Target: Replicative helicase inhibitor G39P N-terminal domain-containing protein

Target sequence: MTEWIETSALVLAKCASNDPWFPNPSQAMVIAWAEIFSTSHLTREDLLAGVTRAYRTEDAGYRPLPASIVKHARAGYFESLADLPDERRESMEDAAHALMEIGIQPPDAHKYVRRIVLGRTPPFQLTTEQDTEFRDILAERQAIKSMPPKPLDVSRAFHRPTPSKASDAQP

Starting minibinder sequence: QDLDLANFTPEEKEKMKKAMQRLLASSAEELAAARAAKGEESAADAIEPKAQFFKIFPKILKKYFPQ

Predicted complex (target, then binder):
């Protein structure tokens, strides 16, 4: 519950920062919102992004209720996935397969990759051994494509340039 | 991403900091009122959550809005 109290307080503060008509948050609001968020299956990052989406897309008469924030957080997450460019989707597929090669089950590999590509906290952490092996596999794939020297950046493993011809003709 | 590293503008961070400071002040008032009102077991149950709130908000301020 403490983690959800912290999350709720941050969400409420973000609402107050974006909305001049937002009521001053209270302990009762923090607790009530925390209870709803605790059953949402969403992370703090998801919920904070939901606040942004809510105030960007809602019109006059919008009331920032916790269920509305959850709805916006969930919708925004799936919209972000759907809007990814094809080269980012190809990067995601490569990364997911690399995770599967090191023994991560397919559902978990895809969940991990979805979070990382959106710049969100992954659902689990790789061990040092897994992280090293994952990076080696991705570096090997990039070397095969014979791309110009590009920064090999673990935090940008899914951030591939547009693969105009890199994957077609090169060993 | 942390709030410090997220897509928050400096203005947005300042407004969030002020909202957290108001929560801290409100939390202190509610805790004081709960302690003054009752010494019963039910009052003790109400005091414990409010005391946790009073401890949580300074930690949030320090963690996400360092000075």
């Amino acid at each position: 519950m403490t983690e959800w109290i912290e999350t709720s307080a941050l969400v409420l503060a973000k609402c107050a920062s974006n909305d001049p008509w937002f009521p001053n948050p209270s302990q009762a609001m923090v607790i009530a919102w925390a209870e709803i968020f605790s059953t949402s299956h969403l992370t703090r990052e998801d919920l904070l992004a939901g606040v942004t989406r809510a105030y960007r897309t809602e019109d006059a008469g919008y009331r920032p209720l916790p269920a509305s924030i959850v709805k916006h957080a969930r919708a925004g997450y799936f919209e972000s996935l759907a809007d990814l460019p094809d080269e980012r989707r190809e990067s995601m597929e490569d990364a997911a397969h690399a995770l599967m090669e090191i023994g991560i089950q397919p559902p978990d590999a895809h969940k991990y990759v979805r979070r990382i590509v959106l710049g969100r906290t992954p659902p689990f952490q790789l061990t040092t051994e897994q992280d090293t092996e994952f990076r080696d596999i991705l570096a090997e794939r990039q070397a095969i494509k014979s791309m110009p020297p590009k920064p090999l950046d673990v935090s940008r493993a899914f951030h591939r340039p547009t693969p105009s011809k890199a994957s077609d003709a090169q060993p | 991403q942390d709030l410090d590293l997220a897509n928050f503008t400096p203005e947005e961070k300042e407004k969030m900091k002020k909202a957290m400071q108001r929560l801290l002040a409100s939390s202190a008032e509610e805790l004081a009122a709960a302690r003054a009102a009752k010494g019963e077991e039910s009052a003790a149950d109400a005091i414990e959550p409010k005391a946790q709130f009073f401890k949580i908000f300074p930690k949030i301020l320090k963690k996400y809005f360092p000075q």

All structures and outcomes below are computed predictions, and none has been tested experimentally.

## Step 1: Arg22→Tyr + Ile60→Glu

Binder Arg22 hydrogen-bonds to target Asn24, and binder Ile60 rests against target Glu6. Does Arg22→Tyr + Ile60→Glu help or hurt binding?

Result: It is predicted to hurt, and the starting design remains the baseline. No reliable bound arrangement emerges. Possibly the new glutamate repels target Glu6, though losing the arginine could also matter.

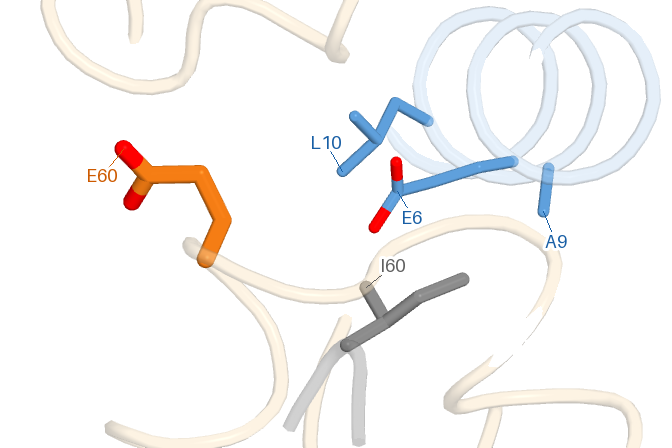
Ile60→Glu overlaid on the baseline pose, with the old side chain gray, the new one orange, and target Glu6, Ala9 and Leu10 blue. In every panel, a dashed line is a polar contact in that particular model; a bond that most other predictions lack is treated as absent in the text.

## Step 2: Glu12→Asp + Glu30→Gln + Phe53→Met

Binder Glu12 forms a salt bridge with target Lys14 and a hydrogen bond with Asn18. Binder Glu30 touches target Gln27, while binder Phe53 covers target Ile5, Gln27, Val30 and Ile31. Does this variant bind better or worse?

Result: Worse; predicted binding drops. The binder cannot be placed with confidence. Flexible methionine may cover the largely hydrophobic patch less well than a ring.

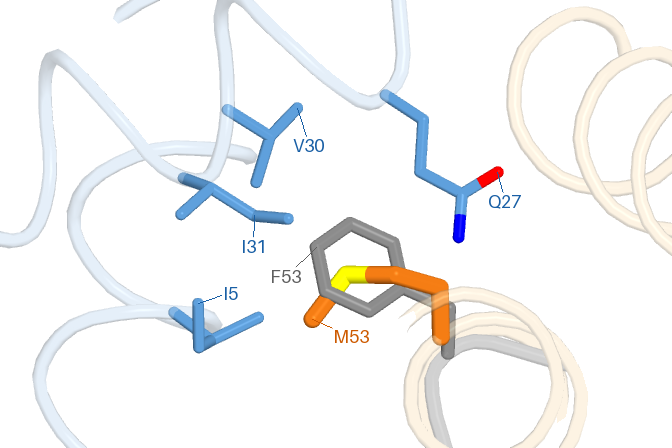
Phe53→Met beside target Ile5, Gln27, Val30 and Ile31.

## Step 3: Ala51→Arg + Tyr64→Phe

Binder Ala51 makes no consistent contact, while Tyr64 touches target Leu10 and hydrogen-bonds to target Arg44. What would happen with both mutations introduced?

Result: Probably little change in predicted binding, so the baseline stays. Arg51 finds no steady partner, Phe64 keeps only the Leu10 contact, and some packing elsewhere is lost. The tyrosine's hydrogen bond appears dispensable.

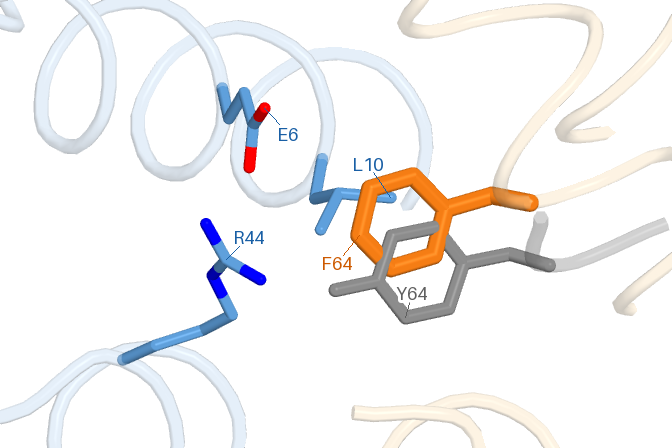
Tyr64→Phe beside target Glu6, Leu10 and Arg44.

## Step 4: Glu12→Val + Lys15→Ser + Lys50→Gln

Binder Glu12 pairs with target Lys14 and Asn18, binder Lys15 lies against target Ser17, and binder Lys50 grazes target Gln27. Would these mutations compromise the binder's hold?

Result: Yes, the predicted hold weakens. No dependable pose is found. Valine cannot form the salt bridge and serine has little reach, either of which may contribute.

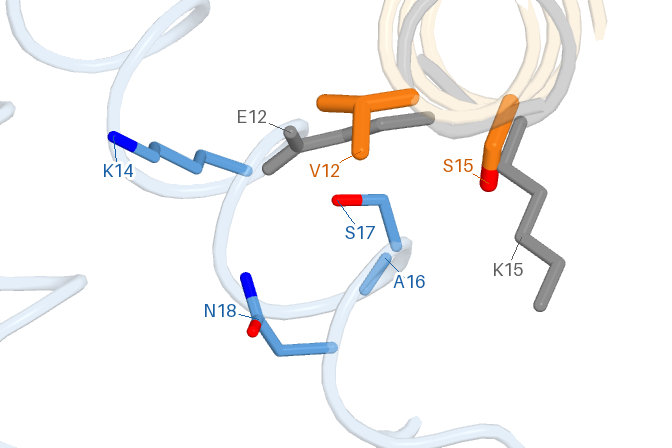
Glu12→Val + Lys15→Ser near target Lys14, Ser17 and Asn18.

## Step 5: Glu12→Trp + Leu23→Trp + Phe57→Glu

Binder Glu12 bridges to target Lys14, and binder Leu23 meets target Pro25, Ser26 and Val30. Binder Phe57 brushes target Ala9 and Val30. Do these mutations help or hurt?

Result: They hurt predicted binding. The binder's placement becomes uncertain. Crowding by tryptophan, the missing salt bridge and a charge beside nonpolar residues are all plausible causes.

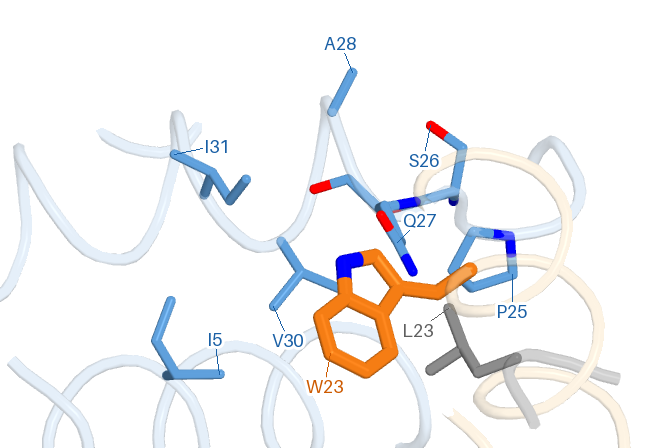
Leu23→Trp overlaid on the baseline pose, near target Pro25, Ser26, Gln27 and Val30.

## Step 6: Glu30→Ser + Tyr64→Trp

Binder Glu30 contacts target Gln27, and binder Tyr64 contacts target Leu10 and Arg44. Is this variant better or worse than the baseline?

Result: Worse; binding is expected to drop. No convincing complex forms in the prediction. Since phenylalanine seems tolerated at position 64, tryptophan may be too bulky, or shortening Glu30 may be responsible.

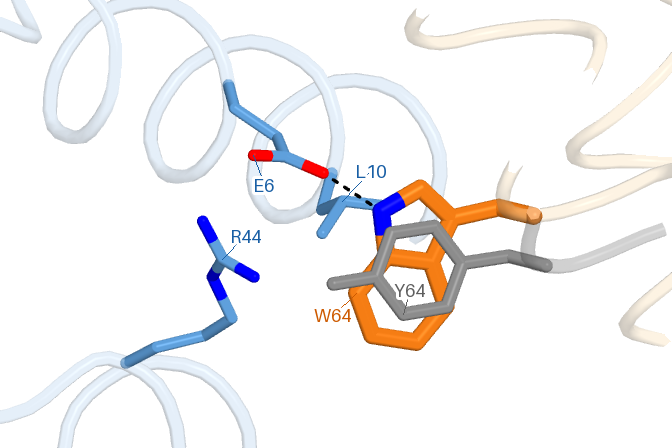
Tyr64→Trp beside target Glu6, Leu10 and Arg44.

## Step 7: Glu30→Arg + Phe53→Trp

Binder Glu30 and Phe53 both touch target Gln27, and the ring also reaches target Ile5, Val30 and Ile31. Suppose both are replaced: what happens to binding?

Result: It is predicted to weaken. Without a trustworthy pose, the contacts cannot say whether the reversed charge or the larger ring is responsible.

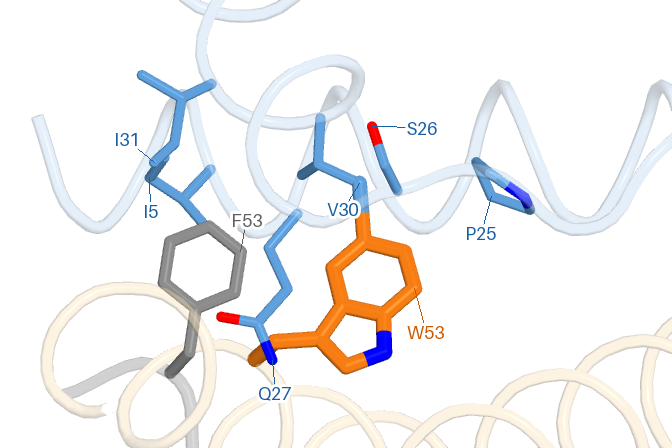
Phe53→Trp near target Ile5, Gln27, Val30 and Ile31.

## Step 8: Phe8→Leu + Glu12→Asp + Met20→Leu

Phe8, in the binder's opening loop, and Glu12, in its first helix, both engage target Lys14. Binder Met20 lies on target Ala9 and Leu10. Would these mutations compromise the hold?

Result: Unlikely; the predicted hold tightens greatly, and this variant becomes the baseline. Leu20 sits on target Ala9 and Ala13, whose small side chains may suit a branched hydrophobic partner. Leu8 only grazes target Lys14, and Asp12 grazes target Ser17. Elsewhere, binder Asp4 and Lys59 gain salt bridges to target Lys14 and Glu6 respectively, and binder Leu5 reaches target Leu48. No single mutation can take the credit.

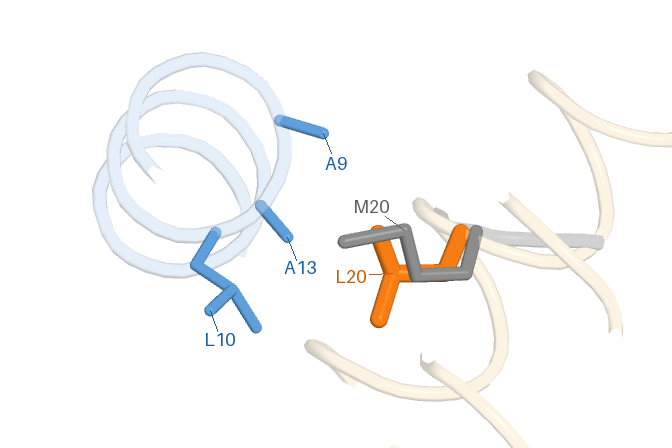
Met20→Leu beside target Ala9, Leu10 and Ala13.

## Step 9: Leu3→Trp + Leu20→Gln

Binder Leu3 skims target Gly119, and binder Leu20 covers target Ala9 and Ala13. Does this pair of mutations help or hurt?

Result: It hurts predicted binding severely. No reliable pose remains. Polar glutamine plausibly matches the alanine surface poorly, although the bulky tryptophan may share the blame.

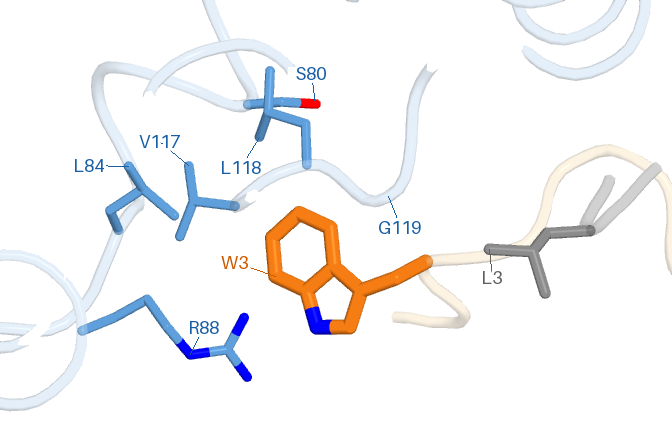
Leu3→Trp overlaid on the baseline pose, near target Leu84, Arg88, Leu118 and Gly119.

## Step 10: Leu8→Tyr + Leu23→Phe

Binder Leu8 lightly contacts target Lys14, while binder Leu23 rests on target Pro25, Ser26 and Val30. Does this variant bind better or worse?

Result: Far better; predicted binding improves sharply, making this the new baseline. The pose shifts, with Phe23 settling among target Leu12, Ala13, Ala16, Asn24 and Pro25, and Tyr8 lying against target Lys14. Binder Gln1 gains hydrogen bonds to target Arg44, while the binder's Asp4 salt bridge, Leu5 packing and Leu20 contact with target Ala9 are lost. The Phe23 ring may fill the space between the target's helix and loop, but its effect cannot be separated from that of Tyr8.

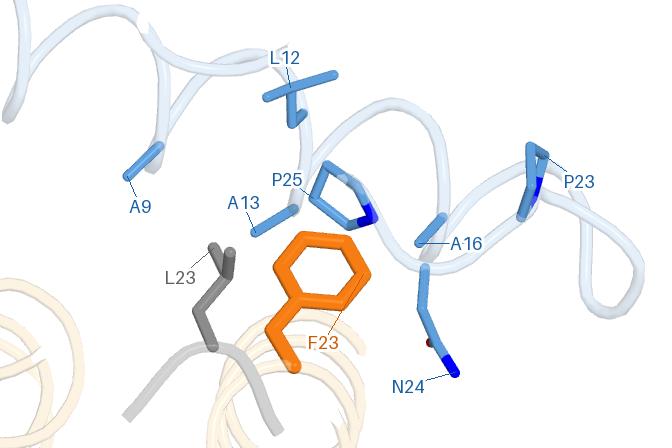
Leu23→Phe among target Leu12, Ala13, Ala16, Asn24 and Pro25.

## Step 11: Leu3→Tyr + Phe54→Thr + Ile56→Asn

Binder Leu3 now contacts target Leu10, Arg44, Glu45 and Leu48. In the binder's second helix, Phe54 touches target Gln27 and Ile56 touches target Glu6. What would these mutations do?

Result: Binding is expected to weaken. Tyr3 loses target Leu10, Thr54 has no steady partner, and Asn56 only brushes target Ile5. Binder Gln1 also releases target Arg44. These losses apparently outweigh gains elsewhere, including hydrogen bonds from binder Tyr8 and Tyr64.

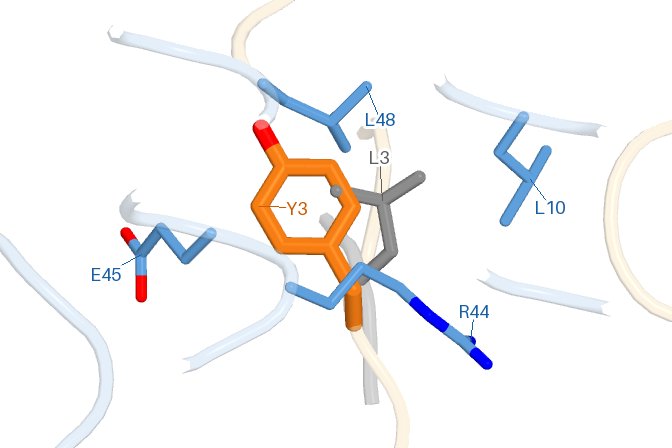
Leu3→Tyr beside target Leu10, Arg44, Glu45 and Leu48.

## Step 12: Ser26→Ala + Tyr64→Phe

Binder Ser26 touches target Asn24, and binder Tyr64 engages target Leu10 and Arg44. Would removing both hydroxyl groups compromise the hold?

Result: Unlikely; the modelled hold stays about the same, and the baseline is kept. Ala26 still meets target Asn24, while Phe64 lies against target Glu6 and Leu10. Binder Tyr8 gains a hydrogen bond to target Lys14, and binder Gln1 loses some contact with target Arg44. The Tyr64 hydroxyl again seems optional.

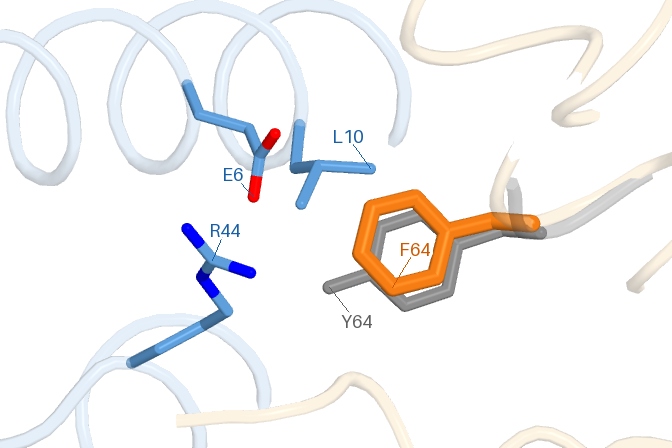
Tyr64→Phe near target Glu6, Leu10 and Arg44.

## Step 13: Ser26→Ala + Pro58→Lys

Binder Ser26 rests against target Asn24, while binder Pro58 has no lasting target contact. Do these mutations help or hurt?

Result: Neither, according to the prediction, so they are not carried forward. Ala26 preserves the contact and Lys58 finds no steady partner, which probably explains why little changes.

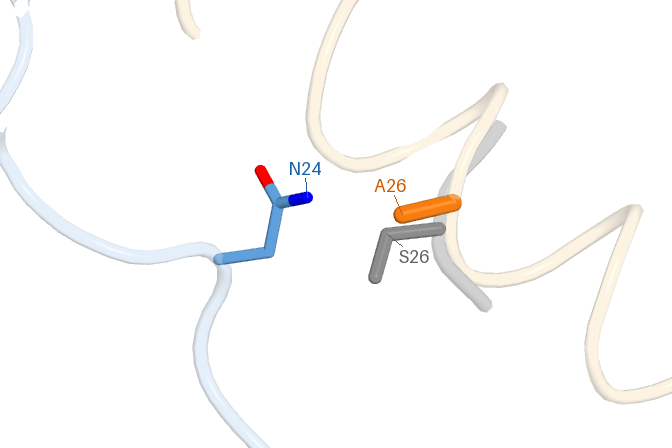
Ser26→Ala beside target Asn24.

## Step 14: Lys15→Arg + Phe53→Leu

Binder Lys15 touches target Ser17, and binder Phe53 spans target Ile5, Gln27, Val30 and Ile31. Is this variant better or worse than the baseline?

Result: Worse; computed binding drops. Arg15 keeps the Ser17 contact, but Leu53 meets target Ser26, Gln27 and Val30 and loses the isoleucines. Reduced hydrophobic coverage is the likely cost, despite a new hydrogen bond from binder Ser26 to target Asn24.

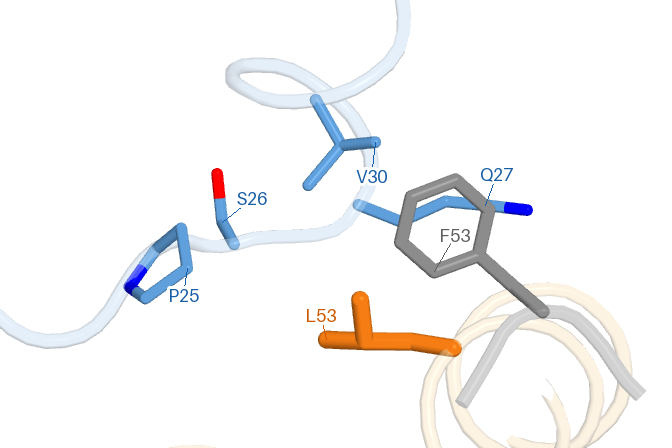
Phe53→Leu near target Pro25, Ser26, Gln27 and Val30, with the baseline overlaid on the variant's pose.

## Step 15: Glu30→Lys + Ile56→Thr

Binder Glu30 touches target Ser26 and hydrogen-bonds to the backbone of target Gln27. Binder Ile56 leans on target Glu6. What happens if both are mutated?

Result: Predicted binding weakens. Lys30 bonds instead to the backbone of target Pro25, and Thr56 moves to target Ile5. Lysine cannot accept a hydrogen bond as glutamate does, and threonine offers less nonpolar surface than isoleucine. Either could outweigh the contacts gained by binder Ser26 and Lys50.

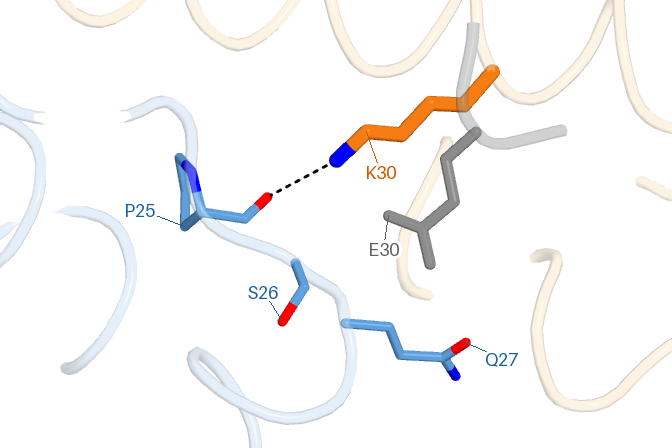
Glu30→Lys beside target Pro25, Ser26 and Gln27.

## Step 16: Phe23→Tyr + Ile56→Met

Binder Phe23 nestles among target Leu12, Ala13, Ala16, Asn24 and Pro25, and binder Ile56 contacts target Glu6. Would these mutations compromise the hold?

Result: Yes, the hold is predicted to loosen. Tyr23 hydrogen-bonds to the backbone of target Leu12 but loses Ala16, and Met56 shifts to target Ile5. Binder Arg22 loses its bond to the backbone of target Phe22, and binder Ser26 leaves target Asn24. The added hydroxyl may disturb a snug fit, though methionine could also contribute.

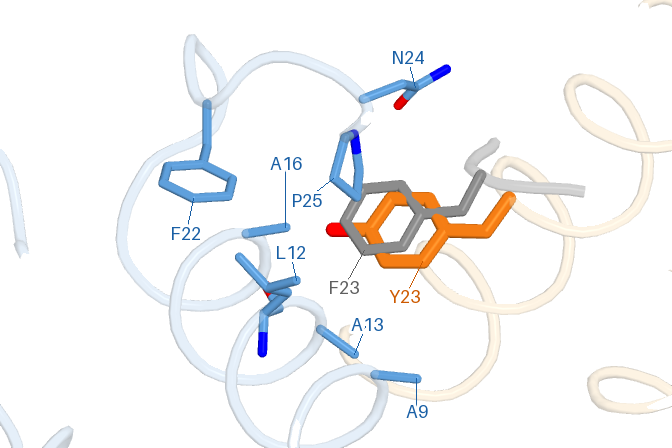
Phe23→Tyr among target Leu12, Ala13, Ala16, Asn24 and Pro25.

## What this target wants

The best design comes from step 10 and is predicted to bind far better than the start. It carries Phe8→Tyr + Glu12→Asp + Met20→Leu + Leu23→Phe.

Final sequence: QDLDLANYTPEDKEKMKKALQRFLASSAEELAAARAAKGEESAADAIEPKAQFFKIFPKILKKYFPQ

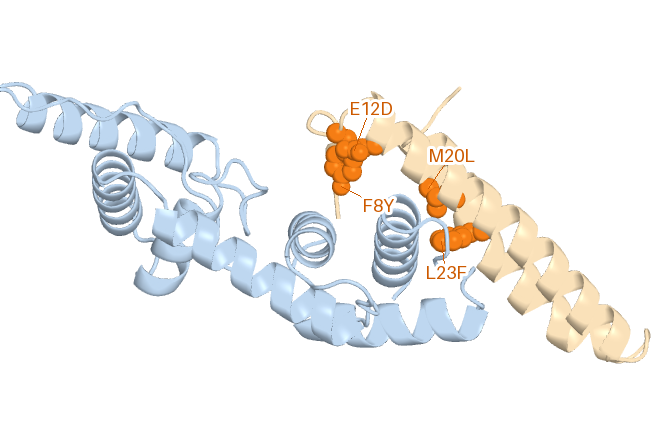
The final complex, with the target pale blue, the binder pale orange and side chains that differ from the start as orange spheres.

Because the mutations come in groups, preferences at single positions are inferences. On the binder's first helix, the predictions favor hydrophobic Leu20 against target Ala13 and the nonpolar ring of Phe23 between the target's helix and loop. Beside them, binder Arg22 and Glu30 supply hydrogen bonds to the target's Phe22 to Gln27 stretch.

On the second helix, they favor aromatic Phe53 over target Ile5, Val30 and Ile31, and isoleucines at 56 and 60 against target Glu6. Either tyrosine or phenylalanine serves at 64, over target Leu10. In the binder's opening loop, they favor Leu3 near target Leu10 and Leu48, and Tyr8 along target Lys14. Binder position 26 accepts serine or alanine.

The predictions disfavor variants that put polar or charged side chains at binder positions 20, 54, 56 or 60, replace Glu30 or Phe53, enlarge position 23 beyond phenylalanine, or place tryptophan at 3 or 64.